# Reading side-chain changes in a minibinder against a BrnT family toxin

The target is a bacterial toxin of the BrnT family, and the binder is a 79-residue miniprotein.

Target sequence: MEFEWDEKKAVLNYRKHKIKFEDAIHIFLRFTLEWEDNRHDYGESRFIALGTFDGRVVCCVYTDRGDVRRIISAWKADSHEQRTYYTALSRYAAQGEDGLDGV

Starting binder: MLSEEQKRKVRELLEKEIEKYKGDPRAQAILYAALELLESDLLGFDIVKLVDGDGVVIKMLKLRFDENNNPVIYEIKLQ

Structure prediction before any mutation:
């Protein structure tokens, strides 16, 4: 998977959120929780992804154009987003065997 | 942004699906994720997914409202 972004947006994102897009893309090397961003009609499908990088939960907005993932924004997850991520991860990582919950 | 009535209907649908998979926390993972997103007003219609480190979609939930404004899960991948 290849990544791209607008350099001006990357600079503005770093000033506001202190997250470099070069770092944020590493969240896609691990488990992510993602949902479609339908707040506006962007003319393209956008997703919000929660993942981990450097011991932190990071939010990343992206859109895919063929084999290239375009990064639109990234920020440190707030407490609600962090809880949502770890709930999904822990439930996915659970054994799923009923005996562990009952015994 | 969902209305309060829409939010209540979606919560009820998700809670019903969670109960359907009682005792299977891996299958429930995406449903709880959607519920948390809903309660935080973050749930984006229509798609919620869990993705592994290789980019493979491992769980997926697709939601929409029908013509009567009732929420419907129209696709679900739990395995």
């Amino acid at each position: 998977m290849e990544f791209e972004w607008d350099e001006k947006k990357a600079v503005l994102n770093y000033r506001k959120h202190k997250i470099k897009f070069e770092d944020a893309i590493h969240i896609f090397l691990r488990f992510t929780l993602e949902w479609e961003d339908n707040r506006h009609d962007y003319g393209e499908s956008r997703f919000i992804a929660l993942g981990t990088f450097d011991g932190r939960v990071v939010c990343c907005v992206y859109t895919d154009r063929g084999d290239v993932r375009r990064i639109i924004s990234a920020w440190k997850a707030d407490s609600h987003e962090q809880r949502t991520y770890y709930t999904a991860l822990s439930r996915y990582a659970a054994q799923g065997e009923d005996g562990l919950d009952g015994v | 942004m969902l209305s309060e009535e829409q939010k209540r209907k979606v919560r009820e649908l998700l809670e019903k699906e969670i109960e359907k998979y009682k005792g299977d926390p891996r299958a429930q993972a995406i449903l709880y994720a959607a519920l948390e997103l809903l309660e935080s007003d973050l749930l984006g219609f229509d798609i919620v997914k869990l993705v592994d480190g290789d980019g493979v979609v491992i769980k997926m939930l697709k939601l929409r409202f029908d013509e009567n404004n009732n929420p419907v899960i129209y696709e679900i991948k739990l395995q």

The site combines a strand edge, target Thr32 to Glu36, with a helical face that includes target Arg83, Thr84, Arg91 and Tyr92. The binder pairs its first strand with that edge and lays its second helix against the face. Nothing here was measured: all structures and effects come from a prediction model.

Each variant is compared with the baseline, the best design so far. Residues belong to the binder unless marked as the target's.

## 1. Positions 29, 46, 49 and 51

Isoleucine in place of Ala29, tyrosine in place of Asp46, glutamine in place of Lys49 and isoleucine in place of Val51 are predicted to destabilize the complex. Gln49 keeps the strand pairing but loses lysine's salt bridge to target Glu34 and packing on target Phe47. That may contribute, though no change is isolated.

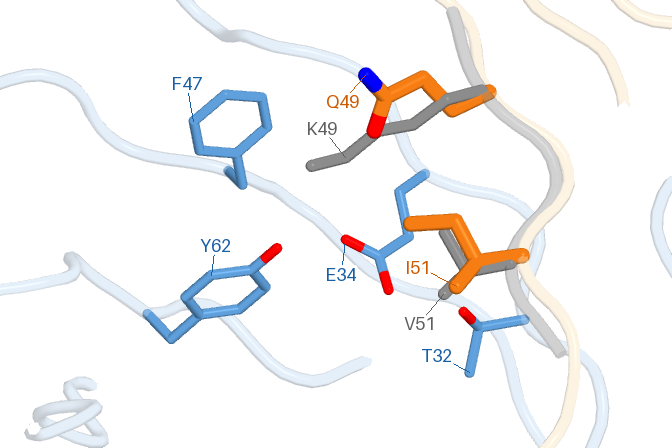
Positions 49 and 51 as glutamine and isoleucine near target Thr32, Glu34 and Phe47, with old side chains gray, new ones orange and target residues blue. Here and below, any dashes link polar atoms that lie close in one sampled model; the description keeps to bonds found in a majority of the models.

## 2. Positions 33, 36, 51 and 53

Given tyrosine in place of Ala33, glutamine in place of Glu36, serine in place of Val51 and leucine in place of Gly53, the binder is expected to bind far less readily. No reliable complex emerges. Ala33 sat against target Leu33, where tyrosine may not fit, and glutamine lacks the charge that paired Glu36 with target Arg83.

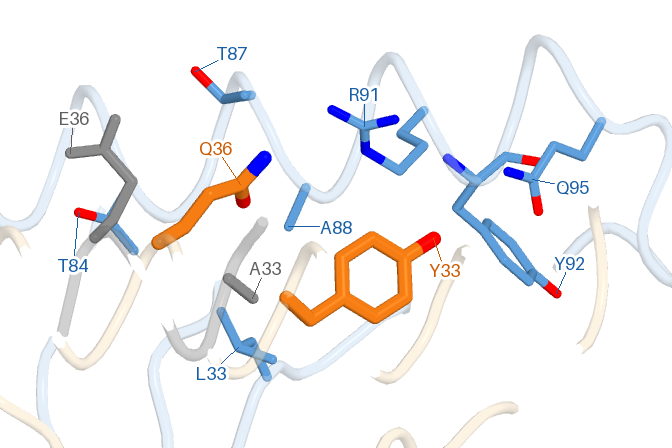
Tyr33 and Gln36 near target Leu33, Thr84 and Arg91.

## 3. Positions 47, 50 and 52

Following valine in place of Ile47, alanine in place of Leu50 and glutamate in place of Asp52, the modelled complex is much less stable. Its arrangement is uncertain, but shortening these strand residues plausibly costs hydrophobic contact: Ile47 covered target Phe47, and Leu50 covered target Phe31 and Leu33.

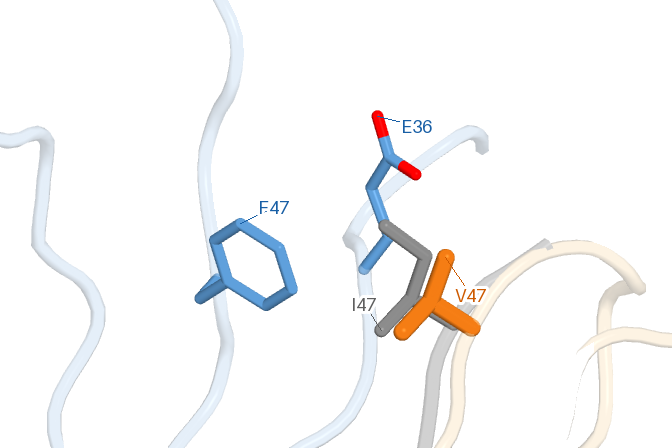
Valine at 47 beside target Glu36 and Phe47.

## 4. Positions 32, 45 and 50

With phenylalanine in place of Tyr32, leucine in place of Phe45 and isoleucine in place of Leu50, predicted binding weakens sharply. The changes look conservative, yet the binder finds no dependable placement. Isoleucine branches closer to the backbone than leucine and may fit target Phe31 and Leu33 poorly.

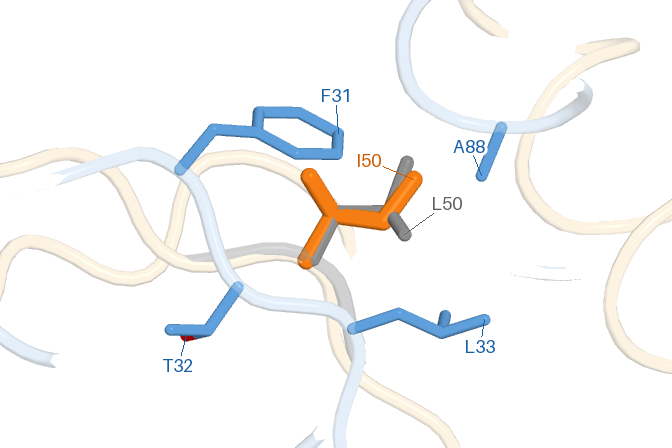
Isoleucine at 50 near target Phe31 and Leu33.

## 5. Positions 45, 46 and 58

In this binder, tyrosine in place of Phe45, isoleucine in place of Asp46 and valine in place of Ile58 greatly reduce predicted binding. Tyr45 adds packing on target Asn38, but Ile46 loses the backbone hydrogen bond to target Glu36, and Val58 no longer reaches target Phe31. Which matters most is unclear.

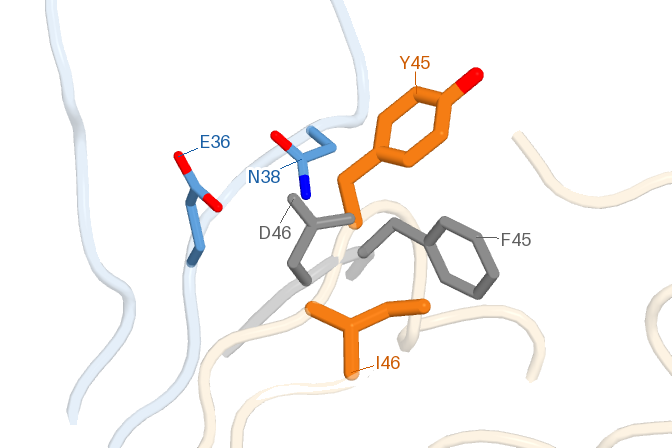
Tyr45 and Ile46 beside target Glu36 and Asn38.

## 6. Position 18

Once methionine stands in place of Ile18, the modelled interaction is undermined. Neither residue makes steady target contact from the first helix, yet Arg26 lets go of target Tyr92. The effect is presumably indirect, perhaps through the binder's own packing.

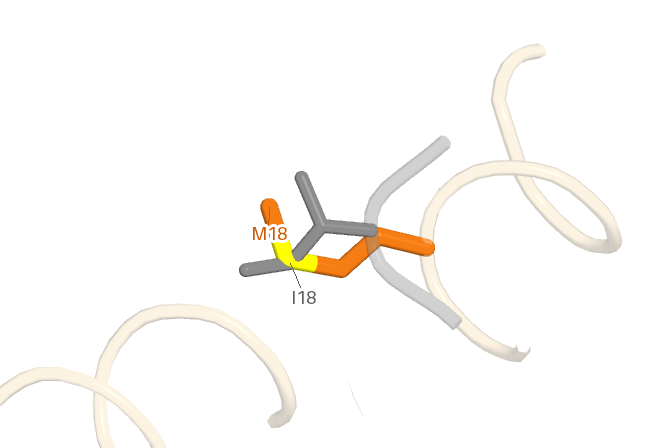
Methionine at 18, with no target residue close enough to draw.

## 7. Positions 29, 32, 33 and 42

Tyrosine in place of Ala29, alanine in place of Tyr32, glycine in place of Ala33 and phenylalanine in place of Leu42 are predicted to destabilize the complex severely. No trustworthy structure results. A ring at 29 could crowd target Arg91 and Tyr92, while alanine at 32 removes the ring that lay on target Arg91.

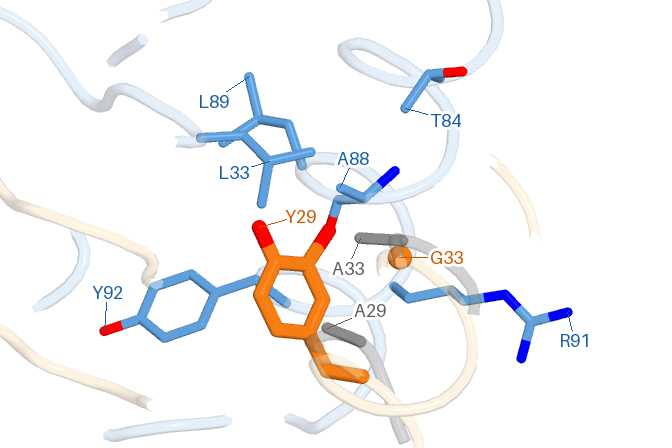
Tyr29 and Gly33 facing target Leu33, Arg91 and Tyr92.

## 8. Position 33

Carrying only glycine in place of Ala33, the binder is expected to bind less readily. Packing on target Leu33 fades with the methyl group, and neighboring helix residues pick up contacts with target Thr87, Ala88 and Arg91. On this baseline, the trade apparently does not pay.

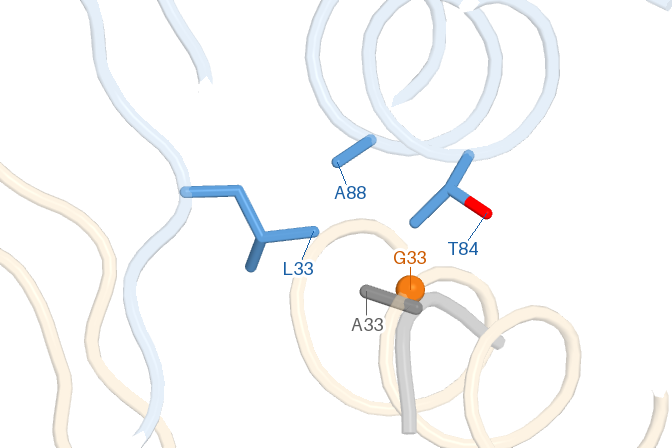
Glycine at 33 opposite target Leu33, Thr84 and Ala88.

## 9. Positions 42, 44 and 58

Following arginine in place of Leu42, tyrosine in place of Gly44 and valine in place of Ile58, the modelled complex is more stable. Arg42 keeps the loop's backbone hydrogen bond to target Trp35, packs on that ring and forms salt bridges with target Asp78 and Glu81. Its long, positively tipped side chain suits an aromatic surface beside acids. Tyr44 adds packing on target Asn38 and Arg39, while Val58 retains target Tyr92. Credit cannot be divided, and all three changes enter the baseline.

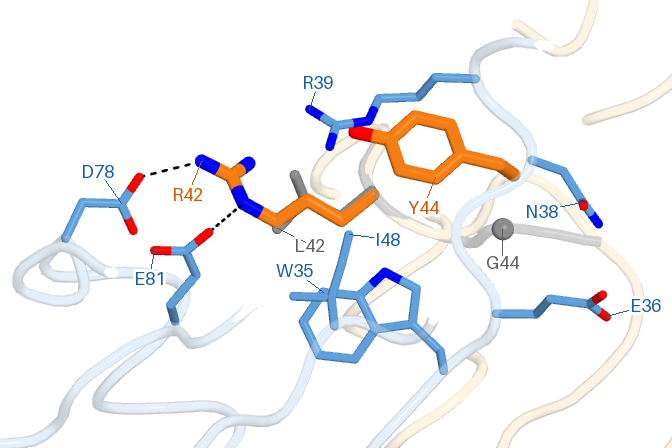
Arg42 and Tyr44 among target Trp35, Asn38, Arg39, Asp78 and Glu81.

## 10. Positions 36, 45 and 49

With threonine in place of Glu36, histidine in place of Phe45 and valine in place of Lys49, predicted binding weakens greatly. The model cannot place the binder with confidence. Losing the charges that paired Glu36 with target Arg83 and Lys49 with target Glu34 is a plausible cause.

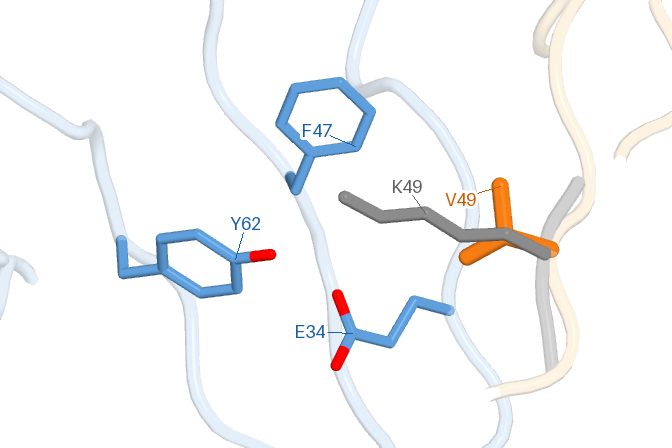
Valine at 49 near target Glu34, Phe47 and Tyr62.

## 11. Position 45

In this binder, glycine in place of Phe45 strongly boosts predicted binding. Phenylalanine's only clear contact was through its backbone, to target Asn38. Glycine itself hardly meets the target, but Tyr44 now reaches target Asp37 and Ile48, and Asp46 regains a backbone hydrogen bond to target Glu36. Glycine's flexibility probably lets the loop settle. This becomes the baseline.

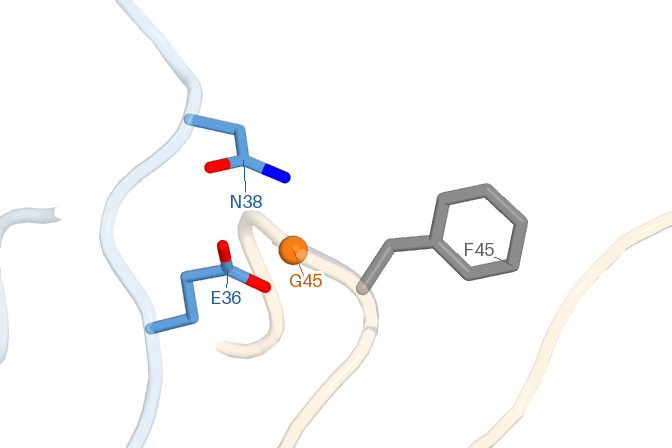
Glycine at 45 beside target Glu36 and Asn38.

## 12. Positions 42, 47, 50 and 52

Once methionine stands in place of Arg42, phenylalanine in place of Ile47, isoleucine in place of Leu50 and glycine in place of Asp52, the modelled interaction is undermined. Neutral Met42 cannot make salt bridges to target Asp78 and Glu81, and Ile50 leaves target Phe31 and Leu33 for target Tyr92. Either could contribute.

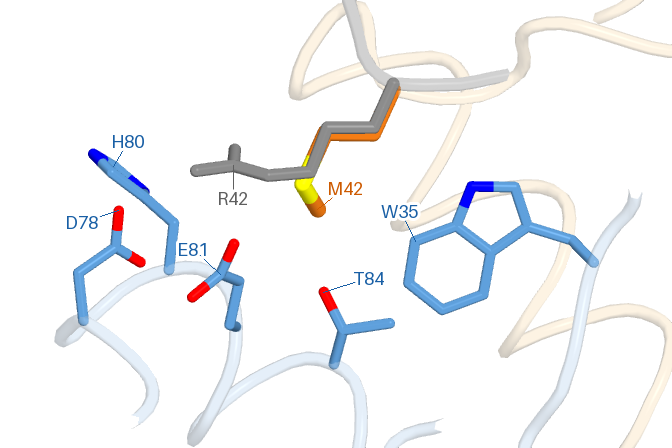
Methionine at 42 near target Trp35, Asp78 and Glu81.

## 13. Position 52

Asparagine in place of Asp52 is predicted to leave the complex essentially unchanged. Both residues only graze target Arg30, Phe31 and Tyr92, so the charge seems unimportant here. The baseline stays.

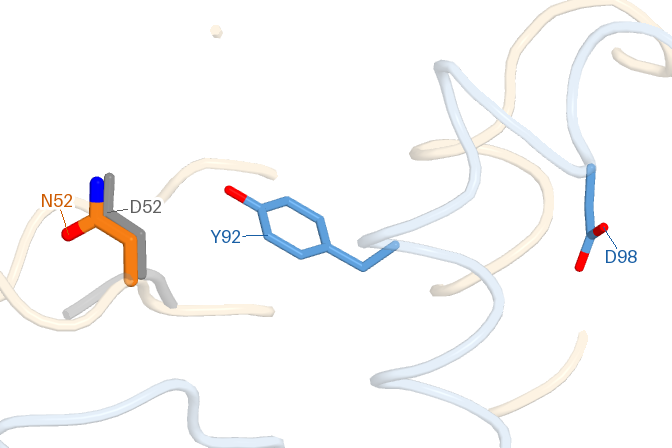
Asparagine at 52 near target Tyr92 and Asp98.

## 14. Positions 25, 27 and 74

Given alanine in place of Pro25, isoleucine in place of Ala27 and threonine in place of Tyr74, the binder is expected to bind about as before. Alanine keeps proline's contact with target Gln95, and the other positions lie off the interface. None is carried forward.

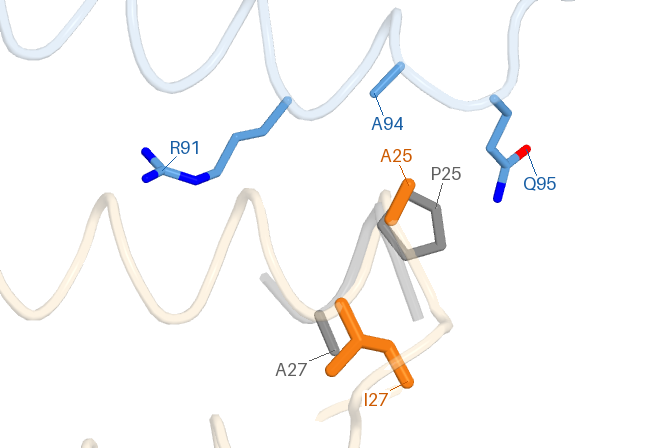
Ala25 and Ile27 with target Arg91, Ala94 and Gln95.

## 15. Positions 32, 52 and 67

Following histidine in place of Tyr32, asparagine in place of Asp52 and lysine in place of Glu67, the modelled complex is about equally stable. Histidine still offers target Arg91 a flat ring, and the other positions make little or no contact. The baseline is kept.

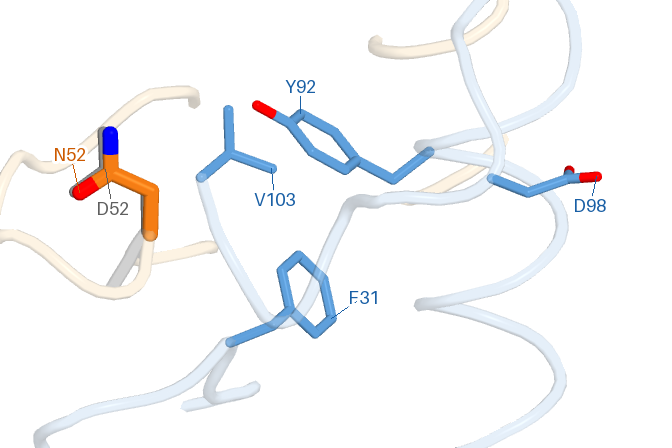
Asparagine at 52 near target Phe31 and Tyr92.

## 16. Positions 45 to 48

With tryptophan in place of Gly45, phenylalanine in place of Asp46, tryptophan in place of Ile47 and methionine in place of Val48, predicted binding weakens sharply. Met48 gains packing on target Leu33 and Trp35, but Arg42 loses target Trp35 and Tyr44 loses target Asp37. The added bulk seems to displace the loop.

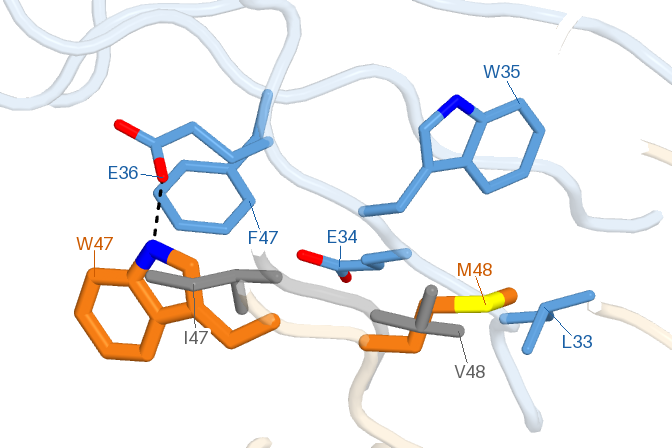
Trp47 and Met48 along target Leu33 to Glu36 and Phe47.

## 17. Positions 48 to 50

In this binder, threonine in place of Val48, valine in place of Lys49 and methionine in place of Leu50 greatly reduce predicted binding. The strand slips by a residue: Thr48 now pairs with target Glu36 and Met50 with target Glu34. Lysine's salt bridge is gone, and the new register apparently fails to compensate.

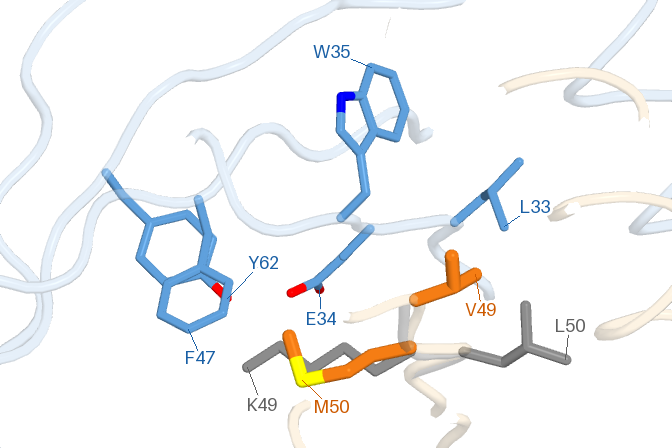
Val49 and Met50 near target Glu34 and Phe47, with the old binder laid onto the new pose.

## 18. Positions 37, 45 and 51

Once tryptophan stands in place of Leu37, histidine in place of Gly45 and histidine in place of Val51, the modelled interaction is badly undermined. No credible docking remains. Each side chain grows, possibly crowding target Trp35 at 37, stiffening the loop at 45 or disturbing the pairing with target Thr32 at 51.

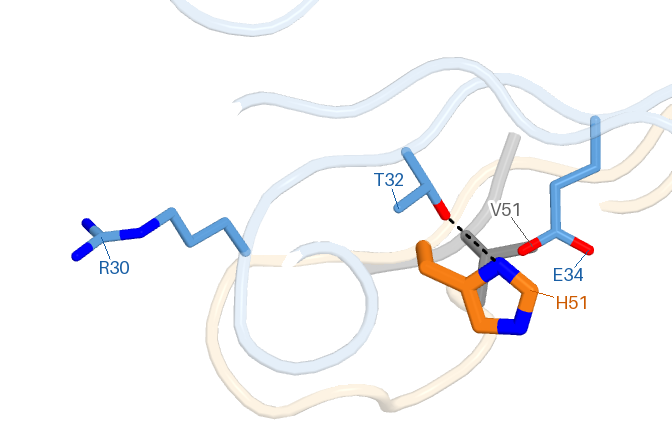
Histidine at 51 near target Arg30, Thr32 and Glu34.

## 19. Positions 25, 33, 46 and 52

Alanine in place of Pro25, glycine in place of Ala33, glycine in place of Asp46 and asparagine in place of Asp52 are predicted to stabilize the complex. Gly46 removes a negative charge near target Glu36, although bulkier neutral replacements accompanied earlier losses. Ala25 and Gly33 give up packing on target Gln95 and Leu33, while Gln28 and Ala29 gain it on target Arg91 and Ala88. Asn52 remains peripheral. Gly33 hurt on its own earlier, so it may depend on context or simply be carried by the others. All four changes are kept.

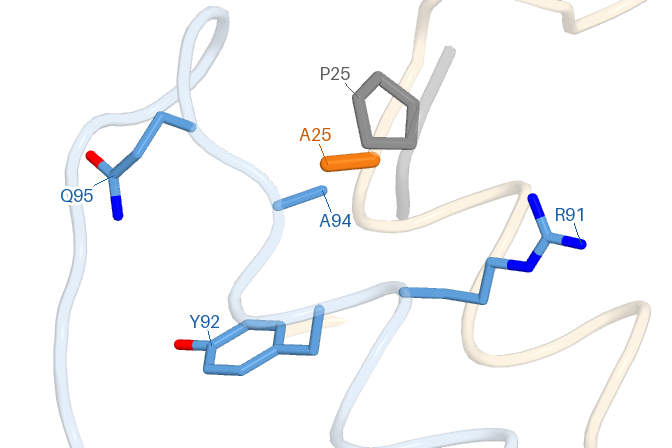
Alanine at 25 near target Arg91, Tyr92 and Gln95.

## What this target wants

Variant 19 is the best design overall, with a confidently modelled interface and predicted binding far better than at the start.

Final binder: MLSEEQKRKVRELLEKEIEKYKGDARAQAILYGALELLESDRLYGGIVKLVNGDGVVVKMLKLRFDENNNPVIYEIKLQ

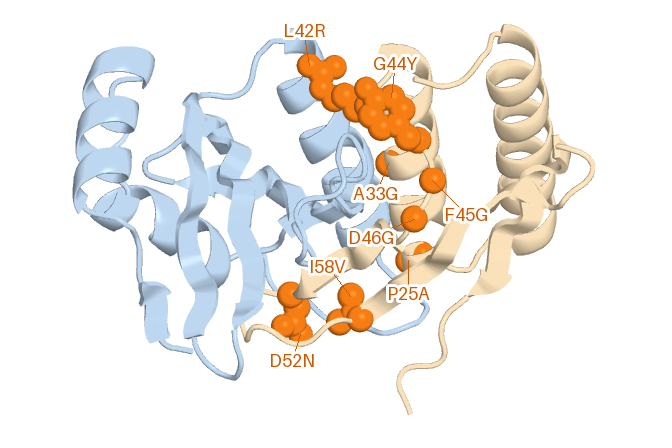
The final complex, target pale blue and binder pale orange, with side chains that differ from the start as orange spheres.

The predictions favor a strand paired through Ile47, Lys49 and Val51 with target Glu36, Glu34 and Thr32. Keep a positive charge at 49 for target Glu34, isoleucine at 47 for target Phe47, and leucine at 50 for target Phe31 and Leu33.

In the loop, they favor arginine at 42 for target Trp35, Asp78 and Glu81, tyrosine at 44 for target Arg39, and glycine at 45 and 46. On the helix, they favor small residues at 29 and 33, a ring at 32 against target Arg91, glutamate at 36 near target Arg83, and leucine at 37 on target Trp35.

The models argue against bulk at 45 and 46, stripping the charges at 36, 42 or 49, and reshaping the paired strand. Most of this rests on grouped changes, and the only improvement traced to a single change is glycine at 45.